Designing a Minibinder for a Mucin-16-like Protein

A methionine stood out from a loop of the target, a mucin-16-like protein from the shark family Hemiscylliidae, and both helices of a 65-residue minibinder closed around it. All structures here were predicted, and computation rather than experiment decided whether a swap strengthened, weakened or maintained binding.

Target sequence: MSQDHETANRSLFAEISLSITPVVTTTQTPNVADKPIEFNVTFIITNLMFTQSLQDSSSLLHNSTSDIISKQLTALFNKSEINETFLHCQVISFSVANVANTSVYSLCKFRNDSTQDVDRVTVYHEFRDNTNNISTLGIYSLDNNSLYVNGYHETTPLP

Starting binder: NDVEKLLKEMAEFMKEFEEIMKENKDDPKAIKQILKAFAINFKPMLPILFKLMAEEIEEKKKSSQ

Predicted complex (target, then binder):
Amino acid sequence: MSQDHETANRSLFAEISLSITPVVTTTQTPNVADKPIEFNVTFIITNLMFTQSLQDSSSLLHNSTSDIISKQLTALFNKSEINETFLHCQVISFSVANVANTSVYSLCKFRNDSTQDVDRVTVYHEFRDNTNNISTLGIYSLDNNSLYVNGYHETTPLP
Amino acid sequence: NDVEKLLKEMAEFMKEFEEIMKENKDDPKAIKQILKAFAINFKPMLPILFKLMAEEIEEKKKSSQ
């Protein structure tokens, strides 16, 4: 995911990296001069079949499914304890996990607000707490051991 | 047009679904999971199809008066 990407897209990743780097340096309140803080949120949906149409970002299926999941992720964090800093989530891509499971790669953005300390552990826990312990997201069923937030992962679900 | 594009994508999805079912025919847990996933994958396409069809009908009315 983070470092096992194909090398053919290195120049694109470098350009994206330059766009993202300023997020770390901002201390101002939201929506003014500072870039938002971004978190990679990845998880597996167990009742969404991975297909080439879903992989193809130009297809109506990809775009409609992406929009639905993005709205559900956005609603999730808007109901969370960190909603005051939350901006939105956007699904970026889908990939295969296994036979009927789809891995979702998304970006979730938060205001760079020095008065609230939002980090990957907090985002992970708010996702967990607002998805019935990583079990459901709207109509989608989740693999409860598949959530990563900027690489952070908890291998032991709550009893 | 957009309706035809969506219908083609739905047909391609149905073919992929059929192929995945064939690849897993000997795994009952996988088959059950694939059948449940089919409904979830397909569900958002119908409202989009109907919306696109309604827009096409509206445009035809404007063109033909």

That methionine, the target's Met49, lay against binder Phe13, Phe17 and Ile20 from the first helix and Ala37 and Asn41 from the second. The first helix also ran past target Leu60 and Leu61, while the second reached Ile68, Ile139 and Tyr140. Every swap was made in the binder, on the best design so far.

The first variant combined Asp2Gln, Lys5Val and Leu6Ile in the first helix, and it ranked level with the start. Position 2 lost a glancing contact with target Leu60, and Val5 gave up lysine's contact with Leu60 and hydrogen bond to the Ser58 backbone. Ile6 still covered Leu60, and new hydrogen bonds from binder Glu16 to target Ser53 may have offset the losses. The swaps were not kept.

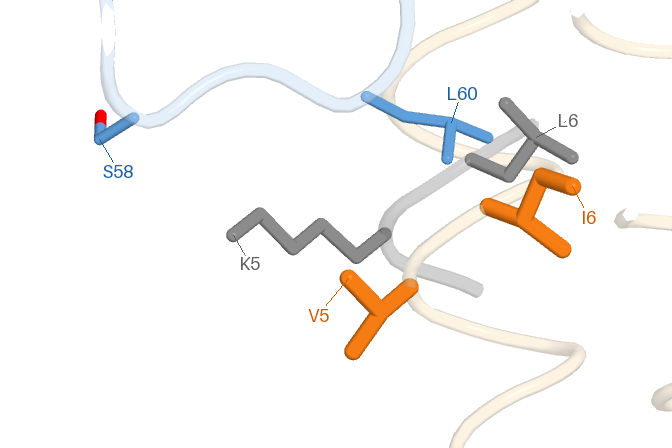
Leu6Ile and Lys5Val beside target Ser58 and Leu60, with old side chains gray, new ones orange and target residues blue. The close-ups each come from a single predicted structure, whose polar contacts are dashed; the text goes by what most predictions agree on, which may be fewer bonds.

Asn41Tyr, in the second helix, scored far below the start and was dropped. Asparagine had nestled against target Leu48 and Met49 and hydrogen-bonded to the Met49 backbone. With tyrosine, no reliable binding arrangement emerged. A large ring probably could not fit where a short amide had reached the main chain.

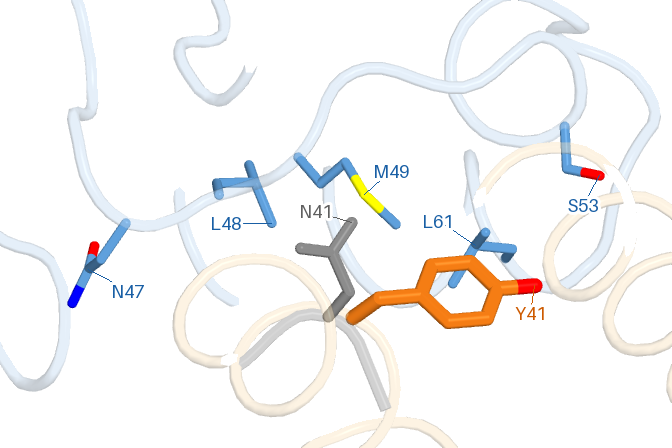
Asn41Tyr, laid onto the earlier design's pose, with target Asn47, Leu48, Met49, Ser53 and Leu61.

With Lys36Arg and Lys43Ser in the second helix, the modelled interface improved, and this became the best design so far. Arg36 lost lysine's faint contact with target Asn47, while Ser43 grazed Ile139 as lysine had. Elsewhere, binder Glu9 settled against target Leu61 and binder Gln33 left target Ala100. These small shifts did not clearly explain the gain.

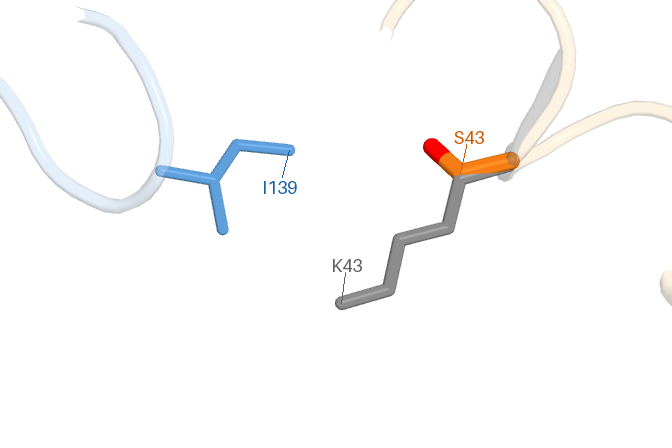
Lys43Ser next to target Ile139.

Glu16Thr, Ile34Arg and Ala37Ser together underperformed badly in silico and were discarded. In the first helix, Glu16 had lain along target Thr51 and Gln52, hydrogen-bonding to the latter's backbone. In the second, Ile34 had met target Val99, and Ala37 had fitted against Asn47 and Leu48. The variant could not be placed with confidence. Threonine's shorter reach or the added polarity at two nonpolar positions could have been responsible.

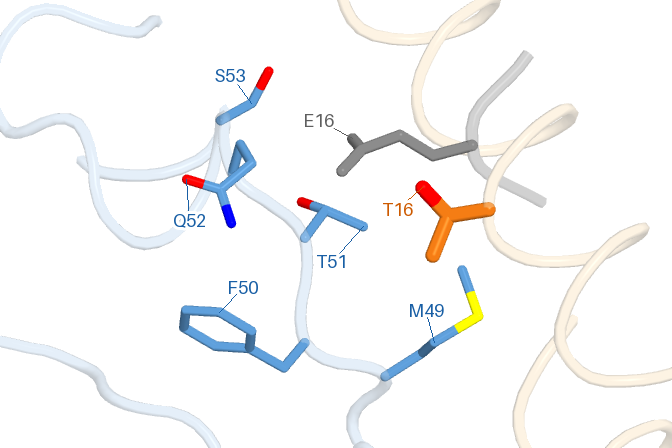
Glu16Thr beside the target stretch from Met49 to Ser53.

Glu9Gln, in the first helix, was predicted to destabilize the complex severely and was rejected. Glutamate had rested against target Ser59, Leu60 and Leu61 and hydrogen-bonded to the backbone of both leucines. Glutamine left the binding arrangement uncertain despite its similar size. Backbone NH groups at the start of a helix, where these leucines sat, favor a negatively charged acceptor, so the carboxylate itself probably mattered.

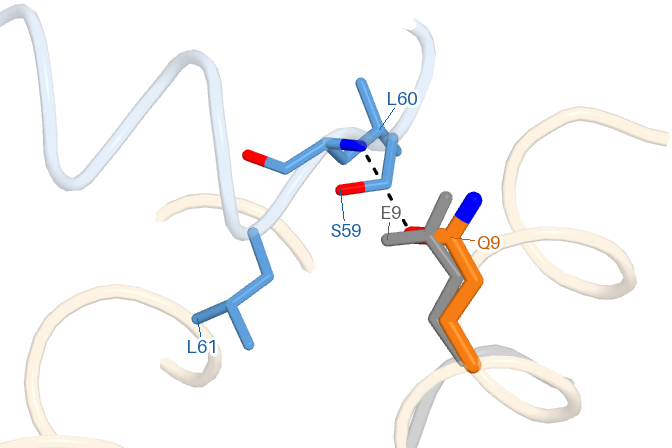
Glu9Gln with target Ser59, Leu60 and Leu61.

Lys5Gln ranked worse and was set aside. The shorter glutamine lost the hydrogen bond to the target's Ser58 backbone and only brushed Leu60, while binder Glu9 lost its packing against Leu61. Since the earlier variant with Val5 had held level without that bond, the general loosening may have counted for more.

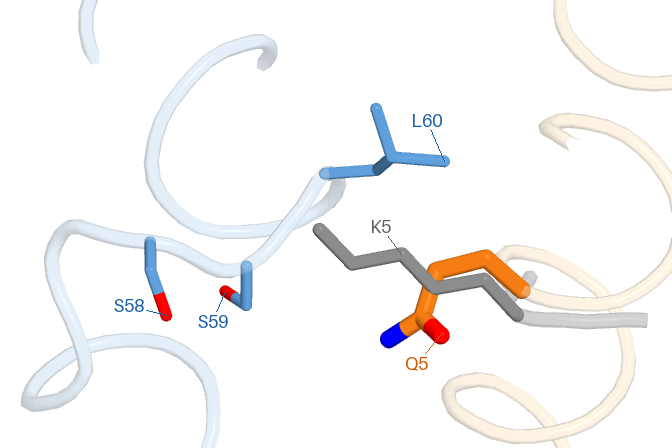
Lys5Gln near target Ser58, Ser59 and Leu60.

After Ile40Met, in the second helix, the modelled interface deteriorated sharply, so isoleucine stayed. It had filled a spot among target Asn47, Ile139 and Tyr140, and its replacement gave no dependable model of the complex. Methionine is also hydrophobic, but longer and more flexible, and it may have seated poorly in this version of the helix.

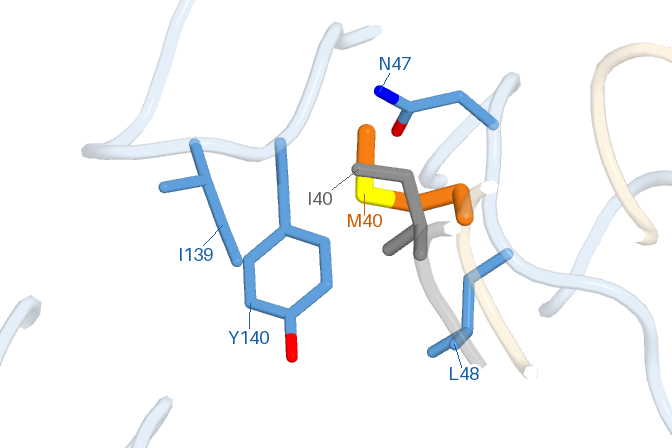
Ile40Met among target Asn47, Leu48, Ile139 and Tyr140.

Ile40Met, Pro47Ala and Ile48Leu together outperformed the best design so far in silico and replaced it. Met40 now met the same target residues as isoleucine had. Leu48 kept the contact with target Ser64 and added Leu60, although binder Asn41 lost touch with target Leu48. Position 47 had no lasting target contact before or after, but removing a proline may have relaxed the helix. Methionine's effect evidently depended on one or both companion swaps.

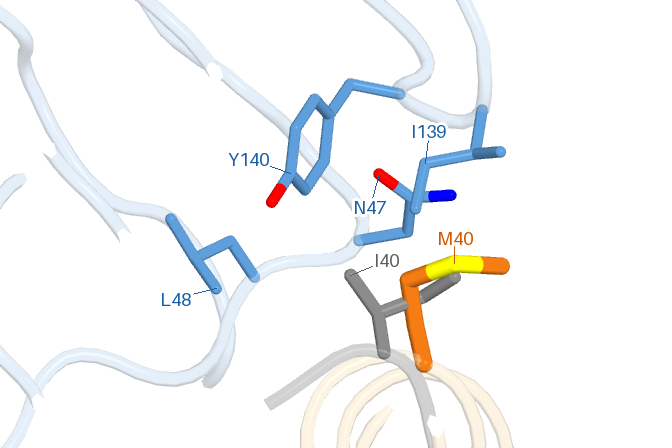
Ile40Met with target Asn47, Leu48, Ile139 and Tyr140 around it.

Pro44Ile, also in the second helix, ranked better still and was carried forward. Proline by then only skimmed target Ile68 and Ile139, whereas isoleucine pressed against Ile68 and Tyr140. The larger branched side chain probably filled this hydrophobic patch more completely, and it also restored a backbone NH to the helix.

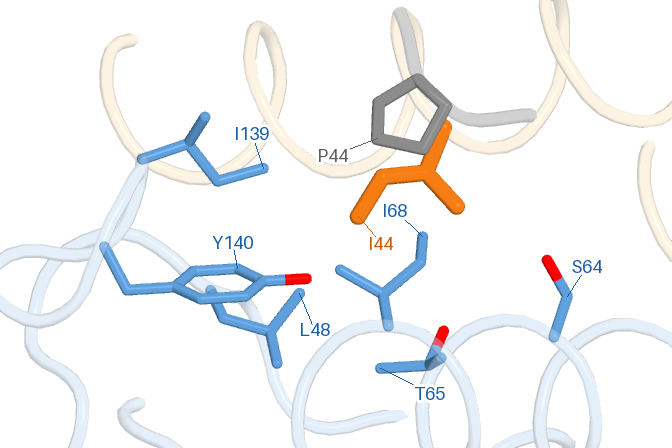
Pro44Ile facing target Leu48, Ser64, Thr65, Ile68, Ile139 and Tyr140.

Lys5Met, Glu9Ala and Glu16Ile scored far below that design and were abandoned. The original side chains had tied the first helix to the target backbone at Ser58, at Leu60 and Leu61, and at Gln52, respectively. None of the nonpolar replacements could form such hydrogen bonds, and no trustworthy arrangement was found. Losing Glu9 was a likely cause, given the glutamine result, though it was not isolated here.

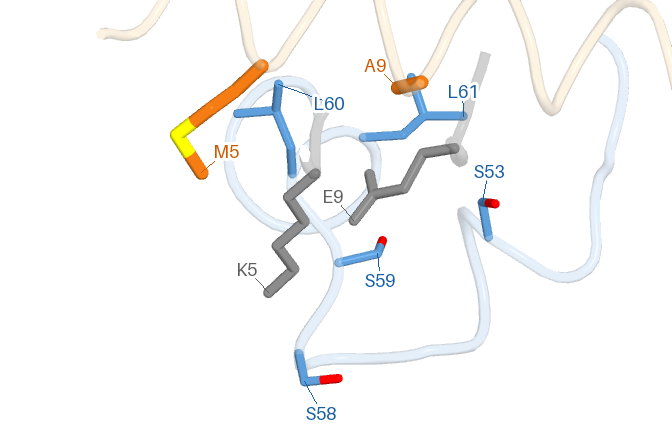
Glu9Ala and Lys5Met with target Ser53, Ser58, Ser59, Leu60 and Leu61.

Leu6Glu, Ala37Asp and Met40Phe were predicted to destabilize the complex greatly and were not retained. Leu6 had touched target Leu61, Ala37 had sat tight against Asn47, Leu48 and Met49, and Met40 had reached Asn47, Ile139 and Tyr140. The variant's placement was again unresolved. Burying acidic groups is costly, and a rigid ring may have crowded position 40, but the effects could not be separated.

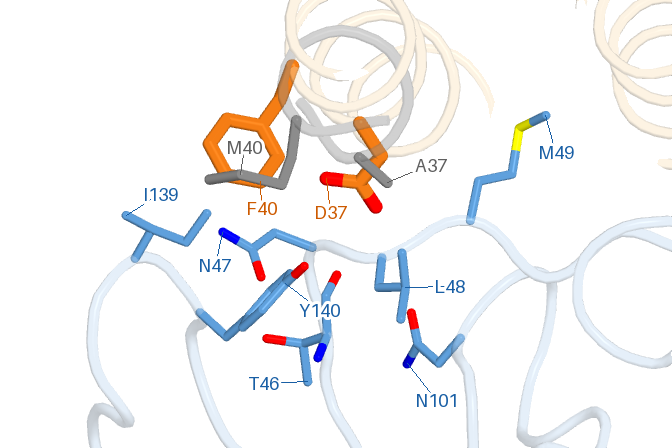
Ala37Asp and Met40Phe near target Thr46 to Met49, Asn101, Ile139 and Tyr140.

Leu6Pro ranked far worse, and leucine remained. Position 6 switched from target Leu61 to Leu60, binder Glu9 lost its packing against Leu61, and binder Ile44 traded target Tyr140 for Leu61. Proline probably distorted the first helix and shifted the fit of both.

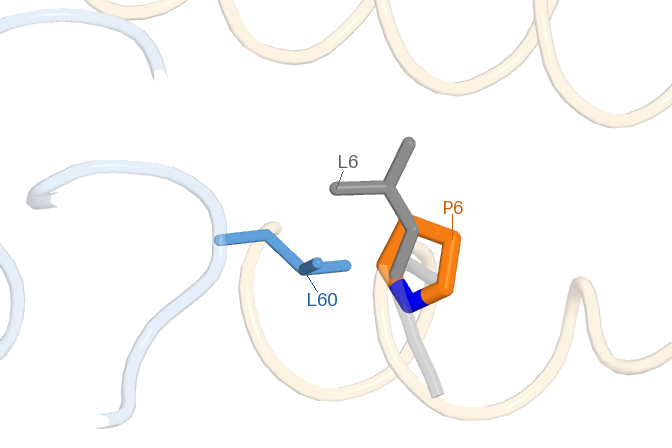
Leu6Pro beside target Leu60, with the old binder laid onto the new pose.

The modelled interface improved with Glu12Gln, Ala30Met and Gln33Arg, giving a new best design so far. None of these positions had held a stable target contact in the preceding design. Gln12, in the first helix, now hydrogen-bonded to target Gln52. In the second helix, Met30 reached target Val99, which alanine had not, and Arg33 brushed Asn98 and Asn101. The gain plausibly came from widening the interface, though no single swap could be credited.

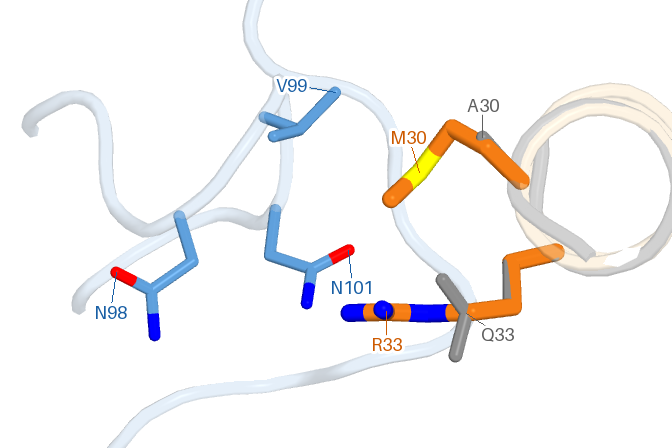
Gln33Arg and Ala30Met near target Asn98, Val99 and Asn101, with the old binder laid onto the new pose.

Lys5Gln, tried on this design, left the ranking essentially unchanged and was not adopted. The hydrogen bond to target Ser58 disappeared again, but this time glutamine stayed against Leu60 and binder Glu9 kept its contacts. The bond thus seemed dispensable in some settings.

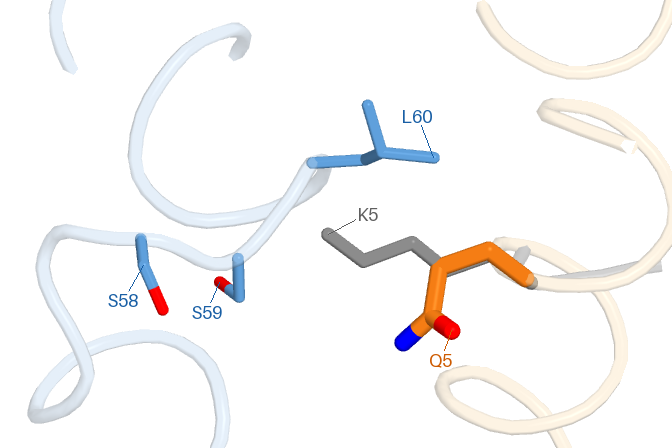
Lys5Gln alongside target Ser58, Ser59 and Leu60.

Leu6Phe, Leu48Glu and Glu55Lys underperformed by a wide margin in silico and were dropped. Phe6 kept target Leu60 but lost Leu61, Glu48 kept Ser64 but lost Leu60, and position 55 stayed clear of the target. Among other shifts, binder Gln12 lost its hydrogen bond to target Gln52. Poorer coverage of the target's leucine pair, with a charge placed nearby, was a plausible cause.

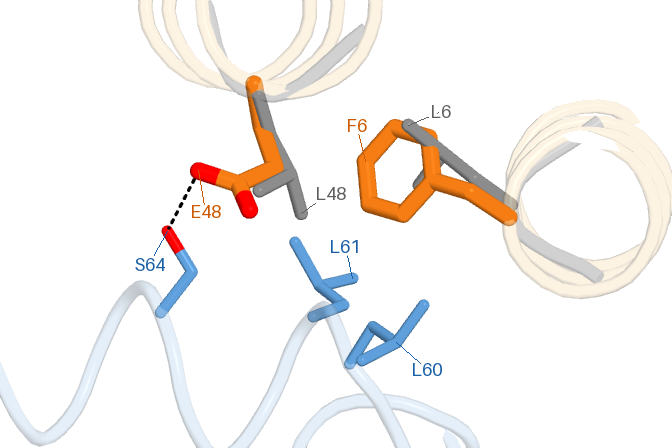
Leu6Phe and Leu48Glu with target Leu60, Leu61 and Ser64.

Lys51Ile and Met53Ile, late in the second helix, scored below the best design so far and were not kept. Neither original residue had engaged the target. Ile53 still did not, but Ile51 met target Ser17 and Ile20, and binder Phe50 met target Phe13, all outside the main site. The added contacts did not explain the decline, though isoleucine's weaker preference for helices may have contributed.

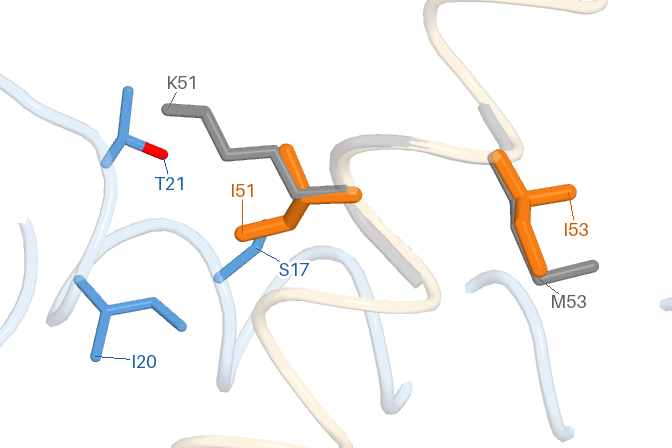
Lys51Ile and Met53Ile with target Ser17, Ile20 and Thr21, the old binder laid onto the new pose.

The best design overall was the one completed by Glu12Gln, Ala30Met and Gln33Arg, which also carried Lys36Arg, Lys43Ser, Ile40Met, Pro47Ala, Ile48Leu and Pro44Ile. It ranked far better than the start, with a confidently predicted interface in which Arg36 now lay against target Asn47 and hydrogen-bonded to Ser141.

Final binder: NDVEKLLKEMAQFMKEFEEIMKENKDDPKMIKRILRAFAMNFSIMLALLFKLMAEEIEEKKKSSQ

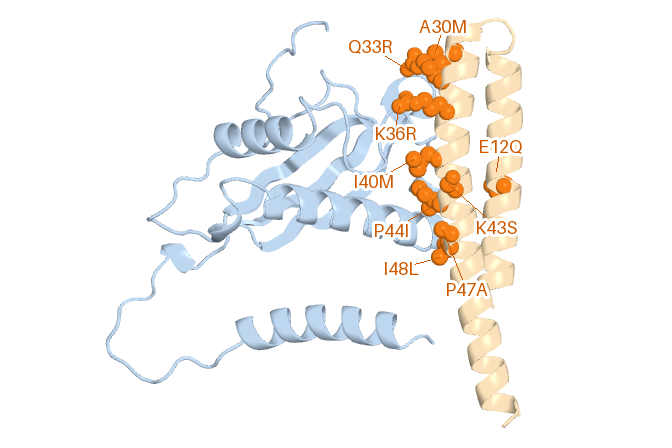
The whole final complex, with the target pale blue, the binder pale orange and side chains that differ from the start as orange spheres.

For this target, the predictions favored polar side chains that reached exposed backbone: binder Glu9 at target Leu60 and Leu61, binder Asn41 at Met49 and, less certainly, binder Glu16 at Gln52. Around these they favored fitted hydrophobic groups, notably Ile44 against target Ile68 and Tyr140, and leucines at 6 and 48 by the target's leucine pair. Phe13, Phe17 and a small Ala37 enclosed target Met49, though the phenylalanines were never varied. Position 40 took isoleucine, or methionine when accompanied by Ala47 and Leu48, and Gln12 and Met30 were part of a favorable extension at the rim. The predictions disfavored removing the charge at 9, a bulky ring at 41 and proline at 6 and, with less certainty, acidic side chains at the nonpolar positions 6, 37 and 48.